# A nanobody against an HPt domain

The surface this nanobody covers is mostly helical, with loops along its edges and a mix of charged and nonpolar side chains. It belongs to an HPt domain-containing protein from Alphaproteobacteria.

Target sequence: MIPDLSRIEWMPSPPLVPDDGPISLDLLRRMTLGDSELEREVLAMFSSQAVRLLERLQVLPEDAASVAHTLKGSARAVGALDVADAAEGLEMALRAGDPSDALAWLGTAVAQARAAISDMLGAA

Starting nanobody: QLQLVESGGGLVQAGGSLRLSCTASGSVRLMGWFRQGPGKEREFVAVIYVRTGYTYYVDSVKGRFTISRDNAKNTLYLQMNSLKSEDTAVYYCAANPTSRFEFDYWGKGTRVTVSS

The two are predicted to dock like this:
């Protein structure tokens, strides 16, 4: 018997939520051409930059949107897509004049990305 | 190709509730709801960053609409409470496999009519 896919009503769909973790290894390896020492260097640099930029954002400086934009770009470059999402959310929230929830979200995303990076660098 | 299927639209009295559903055929990072009322341009309603659960809503629906997800059913919901006649529209599910706030994939829409 060959199942008729058009008639399989309760076959589960693929999960809606992607499971690529705080750091997308595919993106990281693509950007570093698989060079593991370069991967470690860019991850360490991003981890330091992310906490510094987040600290600057806590006081909502006049250039907060520019700081968020920089963090968004750096996060995308290393595959920290949750940080990039949160930084984009903060850019939107700053234009709307109510950034506090987005800033908290960014703090959580940065903490999670930094923990993942610490694990990756410590496992070596 | 990612496909989106909405359901749950219908006729409801003002002050009532409806729950819209959207089932995606694959993984997405950003998913949202838009609507187009009679004679109006399509407008943003709500969005969710699916991995983190972070949400945004247009001001006119804040406190009345809730976007949520059910991973076991691979379905995204829009719970609409305290409906008003101005909520009458065709509601579209939209998605992006990346997290860029640009939506490349759209459902066919589900009609919501709120009667006075």
């Amino acid at each position: 018997m060959i199942p008729d896919l058009s008639r399989i009503e309760w076959m589960p769909s693929p999960p809606l939520v992607p499971d690529d973790g705080p750091i997308s290894l595919d993106l990281l390896r693509r950007m570093t051409l698989g060079d593991s020492e370069l991967e470690r260097e860019v991850l360490a640099m991003f981890s330091s930059q992310a906490v510094r930029l987040l600290e600057r954002l806590q006081v909502l400086p006049e250039d907060a949107a520019s700081v968020a934009h920089t963090l968004k770009g750096s996060a995308r470059a290393v595959g920290a897509l949750d940080v990039a999402d949160a930084a984009e959310g903060l850019e939107m929230a700053l234009r709307a004049g109510d950034p506090s929830d987005a800033l908290a979200w960014l703090g959580t995303a940065v903490a999670q990305a930094r923990a993942a990076i610490s694990d990756m660098l410590g496992a070596a | 190709q990612l496909q989106l299927v909405e359901s749950g639209g219908g006729l409801v009295q003002a002050g009532g509730s409806l729950r819209l559903s959207c089932t995606a055929s694959g993984s997405v990072r950003l998913m949202g709801w838009f609507r187009q009322g009679p004679g109006k341009e399509r407008e943003f309603v709500a969005v969710i960053y699916v991995r983190t659960g972070y949400t945004y809503y247009v001001d006119s629906v804040k406190g009345r609409f809730t976007i949520s997800r059910d991973n076991a059913k691979n379905t995204l919901y829009l719970q609409m409470n305290s409906l008003k006649s101005e909520d009458t529209a065709v509601y579209y599910c939209a998605a992006n496999p990346t997290s860029r706030f640009e939506f490349d994939y759209w459902g066919k829409g589900t009609r919501v009519t709120v009667s006075s």

All structures and binding effects here are model predictions, not experimental findings. Residues are numbered sequentially along each chain, without an antibody numbering scheme. Each round alters the current lead, the best design up to that point, and every change is in the binder.

## CDR3 beside the target's E88

The binder's R100, in its third binding loop (CDR3), only grazes the target's R76 and E88. How does R100G fare against the starting design? It is predicted to fare better and becomes the current lead. Glycine lightly touches target R76, D85 and E88, while binder R29 loses its salt bridge to target D20 and binder T52 leaves target D82. These contacts do not explain the gain, though removing a positive charge near the target's R76 may help.

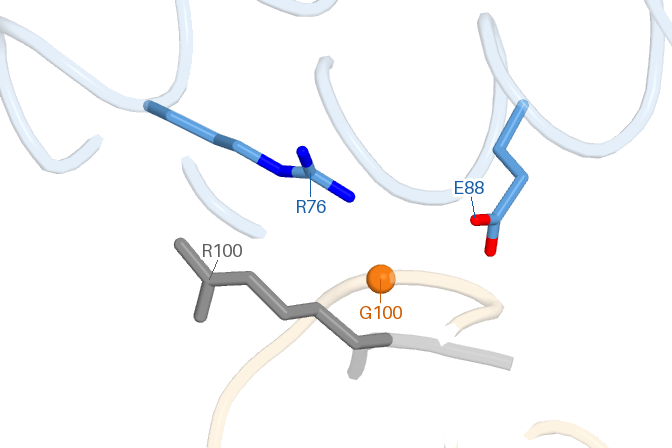
R100G, with the old side chain in gray, the new residue in orange and the target's R76 and E88 in blue. In every panel, a dashed line is a polar contact in that particular model; the discussion ignores those that don't recur across predictions.

Next door, binder F101 rests against the target's E88 and M92, and its backbone hydrogen-bonds to that glutamate. Does F101V raise, lower or preserve binding? It lowers predicted binding sharply, and F101 stays. The variant cannot be placed reliably on the target, perhaps because valine is too short to fill the ring's place.

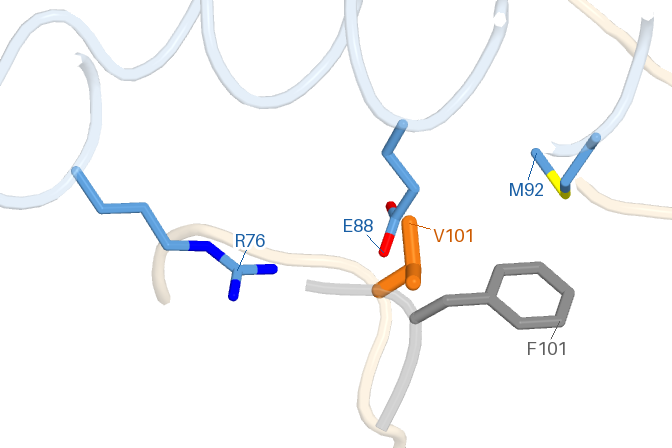
F101V beside the target's R76, E88 and M92.

## CDR2 and its neighbors on the helical face

In CDR2, Y49 lies against target D85 and W105 and hydrogen-bonds to target E88. Binder R51 touches the target's G21, forms a salt bridge with its D82 and hydrogen-bonds to its P18 backbone. Is Y49W/R51N beneficial? No, it is computed to be very detrimental and is dropped. No dependable complex emerges. Extra bulk at 49 or the lost charge at 51 could be responsible, and this round cannot separate them.

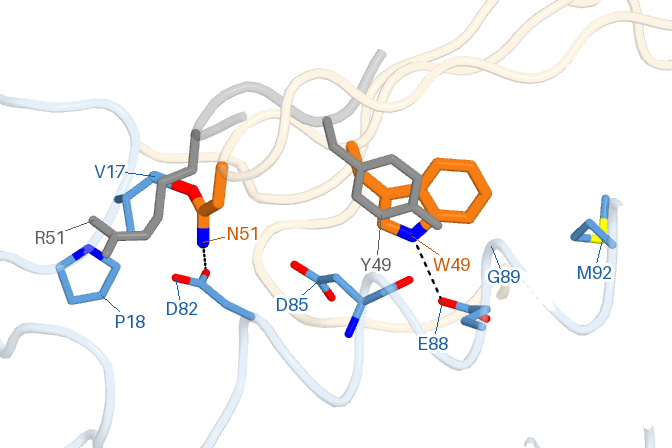
Y49W/R51N with target residues including P18, D82, D85 and E88.

Binder Y56, just past CDR2, covers target G89 and M92 and hydrogen-bonds to that glycine's backbone, while T98 in CDR3 has no lasting contact. What does Y56T/T98I do to affinity? It greatly lowers the predicted affinity, so the current lead stands. The binder's placement becomes uncertain. Losing the tyrosine's reach is a plausible cause, but the isoleucine may also disturb its loop.

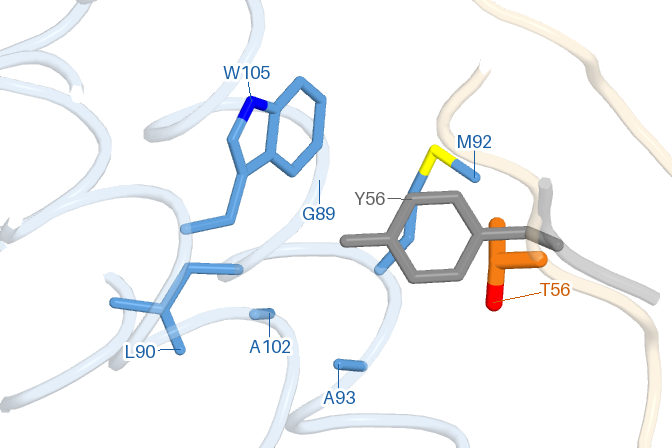
Y56T near the target's G89, M92, A102 and W105.

L30, in the binder's CDR1, just brushes the target's E88. How does L30N compare with the current lead? It is predicted to fare about equally and is not carried forward. Asparagine gains a hydrogen bond to target D85, while binder N71 loses contact with target V17. A new hydrogen bond may do little more than repay the cost of stripping water from its partners.

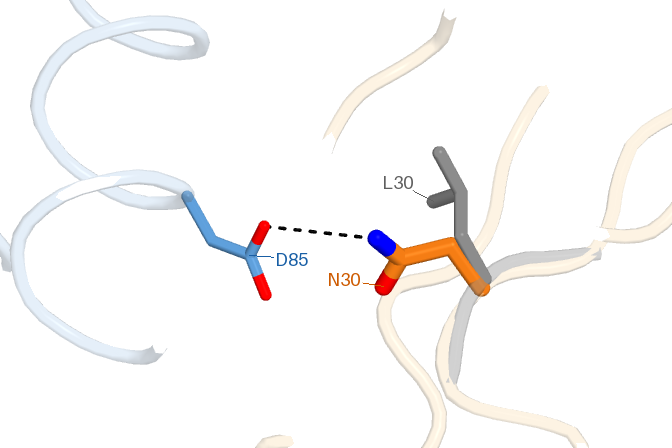
L30N next to the target's D85.

Return to binder Y49, lying on target D85 and W105 and bonded to target E88. Does Y49H raise, lower or preserve binding? It raises predicted binding, and the current lead now carries Y49H/R100G. Histidine keeps both packing partners and hydrogen-bonds to D85 instead. The binder shifts, bringing its G100 backbone into a hydrogen bond with target D85 and its F101 against target G89 and W105. The smaller ring probably lets CDR3 settle closer.

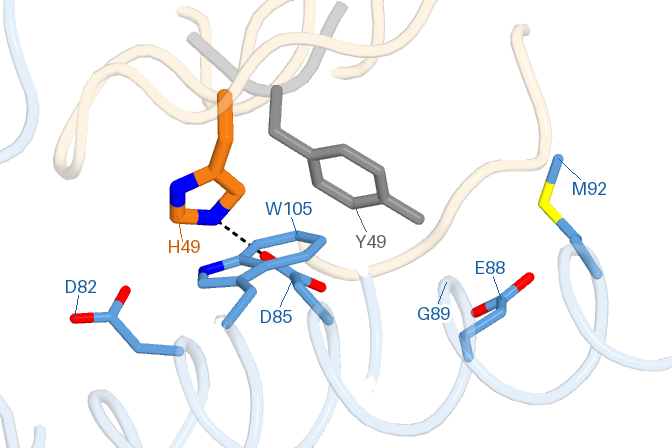
Y49H among target residues including D85, E88, G89 and W105.

Binder F101 now touches the target's D85, E88, G89, M92 and W105, and keeps its backbone bond to E88. Does F101D benefit engagement of the target? No, it is predicted to be highly detrimental and is set aside. The model finds no convincing arrangement. With the binder seated this way, aspartate would likely put a negative charge near two target acids while giving up the ring's packing.

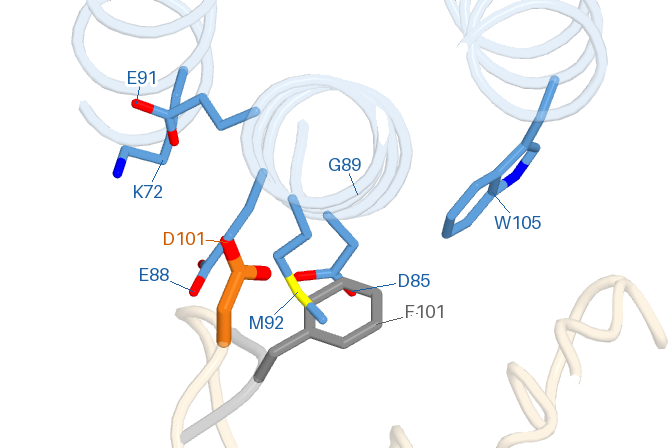
F101D with target residues including K72, D85, E88 and M92.

Y54, in the binder's CDR2, leans on the target's D101, A102 and W105. What does Y54A do to affinity? Computed affinity falls steeply, so the tyrosine stays. Of those partners, alanine reaches only W105. Binder H49 moves its hydrogen bond from target D85 to D82, and binder R51 gains a salt bridge to target D20 and a bond to the target's G21 backbone. These polar gains apparently cannot replace a broad aromatic contact.

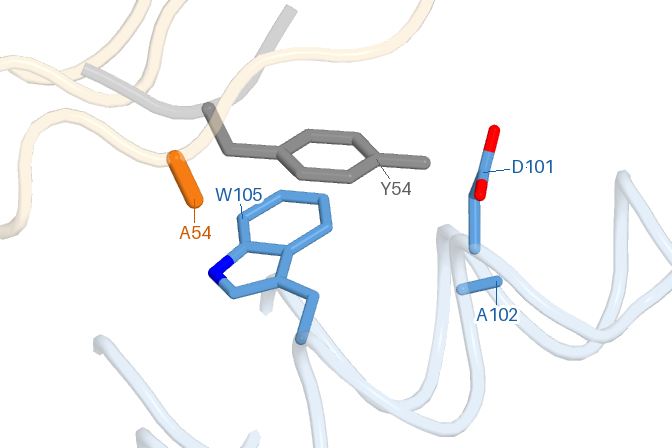
Y54A facing the target's D101, A102 and W105.

## The binding loops around the target's D85 and L16

In the current lead, R29 of CDR1 lies along target P18 and L81 and forms salt bridges with target D20, D82 and D85. How does R29H fare? Far worse, by prediction, and R29 is retained. Histidine keeps only the contact with P18. Shorter and mostly uncharged, it seems unable to serve an acidic cluster that suits arginine's long, positive side chain.

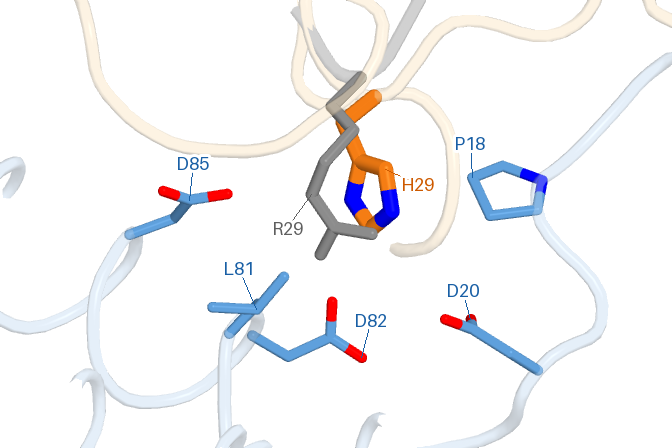
R29H with the target's P18, D20, L81, D82 and D85.

Binder V28 skims target L16 and P18, while S99 in CDR3 touches target L81 and hydrogen-bonds to target D85. Does V28A/S99L raise, lower or preserve binding? It lowers modelled binding severely, and neither change is kept. No trustworthy bound structure results. Leucine cannot make serine's hydrogen bond and may crowd the site, but the smaller residue at 28 could also loosen CDR1.

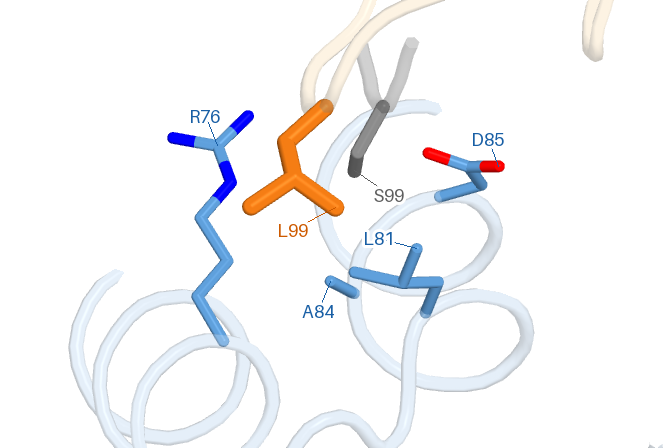
S99L near the target's R76, L81, A84 and D85.

Binder H49 bonds to target D85 and touches target W105, while binder Y54 covers the target's D101, A102 and W105. Can H49F/Y54I be regarded as beneficial? No, the pair is expected to be strongly detrimental and is discarded. Its position on the target is unresolved. Phenylalanine lacks histidine's hydrogen-bonding nitrogens and isoleucine lacks tyrosine's flat face, so either could contribute.

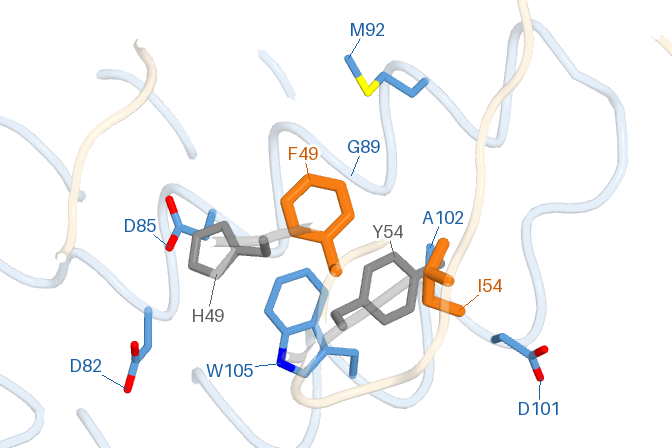
H49F/Y54I with target residues including D85, D101, A102 and W105.

Now take binder S99 alone, set against target L81 and bonded to target D85. What does S99E do to affinity? It lowers predicted affinity by a wide margin, and serine stays. There is no reliable complex to inspect, but a longer, negative side chain would probably be repelled by the very aspartate that serine bonds to.

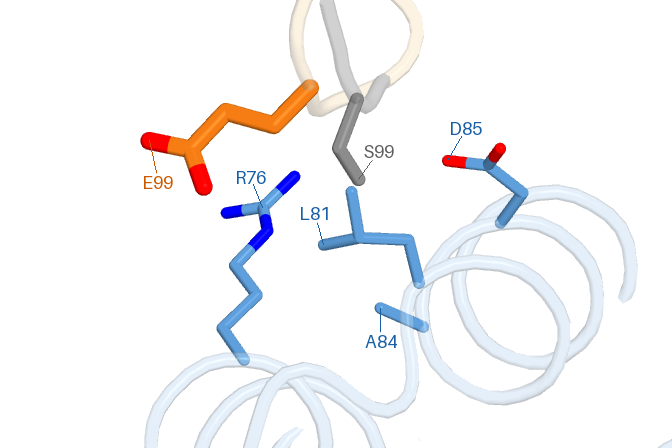
S99E beside the target's R76, L81, A84 and D85.

Binder F101 still spans the target's D85, E88, G89, M92 and W105. How does F101E fare against the current lead? It is computed to fare much worse and is not adopted. The binder finds no well-defined seat. As with aspartate in this same lead, the likely trouble is lost packing together with an acid placed among acids.

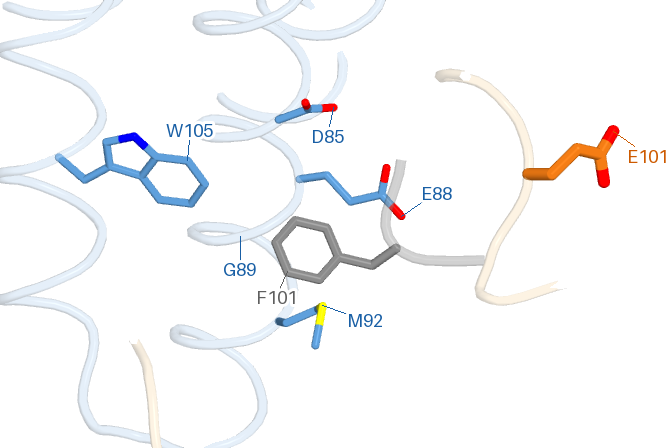
F101E among the target's D85, E88, G89, M92 and W105.

G26, at the start of the binder's CDR1, makes only glancing contact with target L16. Does G26Y raise, lower or preserve binding? It greatly lowers predicted binding, so glycine remains. Tyrosine touches L16 no more firmly, and the binder shifts. Its R29 and R51 gain bonds to the backbones of target L81 and G21, respectively. However, its V50 and N74 come off target V17 and L16, and its F101 loses the backbone bond to target E88. Glycine may permit a loop shape that tyrosine cannot adopt.

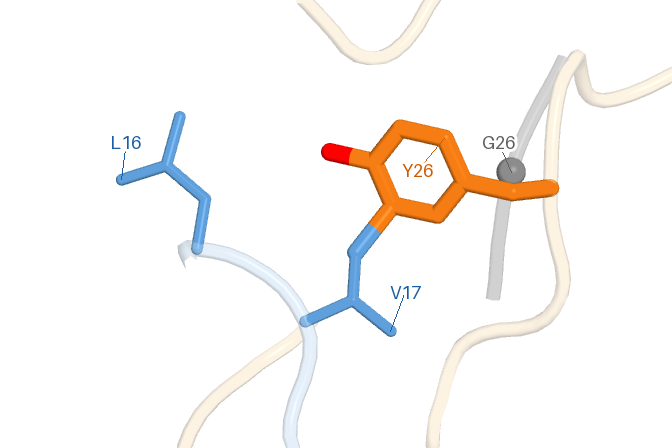
G26Y near the target's L16 and V17.

## CDR2 and CDR3 across the helices

Binder Y56 now only brushes target A96, and the backbone of binder G100 bonds to target D85. Is Y56R/G100F beneficial? No, it is predicted to be very harmful, and the current lead holds. The modelled complex is too uncertain to read. A ring at 100 might obstruct the backbone's close approach, although arginine at 56 may share the blame.

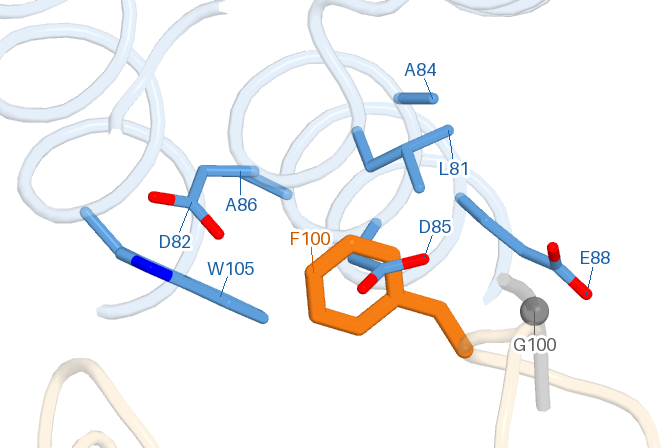
G100F with target residues including L81, D85, E88 and W105.

Binder H49 bonds to target D85 and rests on target W105, while binder F101 contacts both of those and the target's E88, G89 and M92. What does H49G/F101D do to affinity? It raises predicted affinity, and both changes join R100G in the current lead.

The binder moves to a different seat. Its G49 has no steady contact, and its D101 forms a salt bridge with target K72. Binder R29, L30 and F44 gain packing against target D85, E88 and A96, respectively. In exchange, binder Y54 leaves the target's D101, binder S99 stops packing on target L81, and binder G100 loses its backbone bond.

Recall that F101D alone was far worse in the same background, so its effect depends on position 49. Removing that side chain plausibly lets the binder sit where the aspartate can pair with lysine. H49G was never tried alone, so its separate worth is unknown.

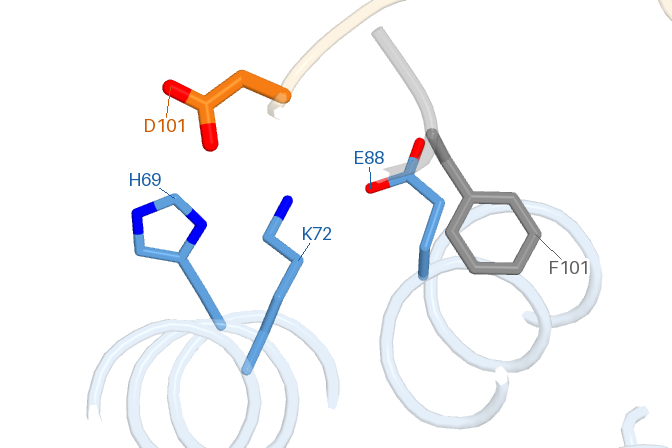
F101D with the target's H69, K72 and E88.

In this arrangement, binder Y54 lies against the target's A86, W105 and T108. How does Y54L fare? It is predicted to fare far worse, and tyrosine is kept. Leucine holds only W105 of the three. Binder S27 and F44 lose target L16 and A96, and binder T55 loses its backbone bond to target W105. Binder Y56 gains target A93 and binder K62 pairs with the target's D101, but binder D59 comes near the like-charged target D98. As with alanine, the missing ring seems to matter more than the contacts gained.

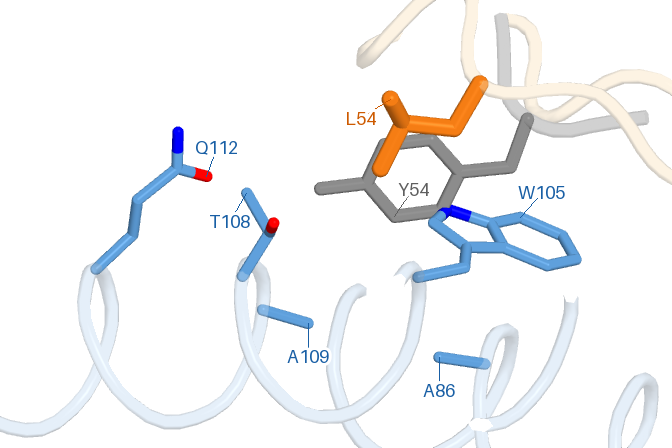
Y54L with the target's A86, W105, T108, A109 and Q112.

## The whole interface

The best design overall carries Y49G/R100G/F101D relative to the start. Its predicted binding is far better than the starting design's, and its interface is modelled with confidence.

Final nanobody: QLQLVESGGGLVQAGGSLRLSCTASGSVRLMGWFRQGPGKEREFVAVIGVRTGYTYYVDSVKGRFTISRDNAKNTLYLQMNSLKSEDTAVYYCAANPTSGDEFDYWGKGTRVTVSS

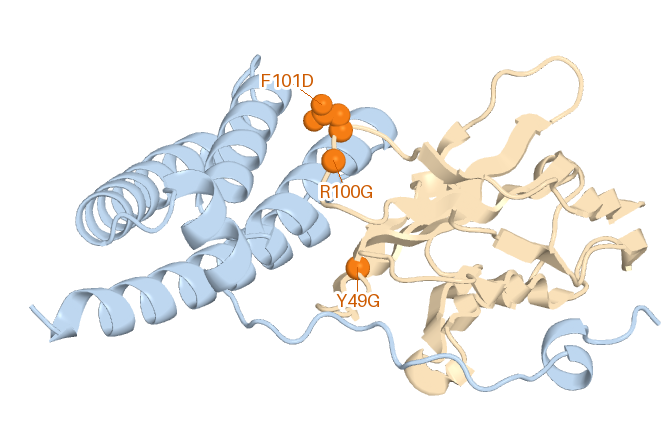
The final complex, with the target in pale blue, the binder in pale orange and the side chains that differ from the start as orange spheres.

So what does this target want from a binder? The predictions favor long, positive side chains at its acidic patch, where binder R29 pairs with target D82 and D85, and binder R51 with target D82. The case is firmer for R29, which was changed alone. They also favor tyrosine at binder position 54, against target W105, where neither alanine nor leucine serves. Around these, the binder's F44, V47 and F103 give target M92 nonpolar company, and its Y56 covers target G89, A102 and W105.

The predictions further favor glycine at binder positions 26 and 100, and serine over glutamate at 99. Positions 49 and 101 are best chosen together: with histidine at 49, phenylalanine is preferred at 101, while glycine at 49 with an aspartate at 101 that reaches target K72 does better still. They argue against adding bulk at 26, removing the ring at 54 or the charge at 29, and bringing an acid toward the target's D85 and E88 without a positive partner in reach.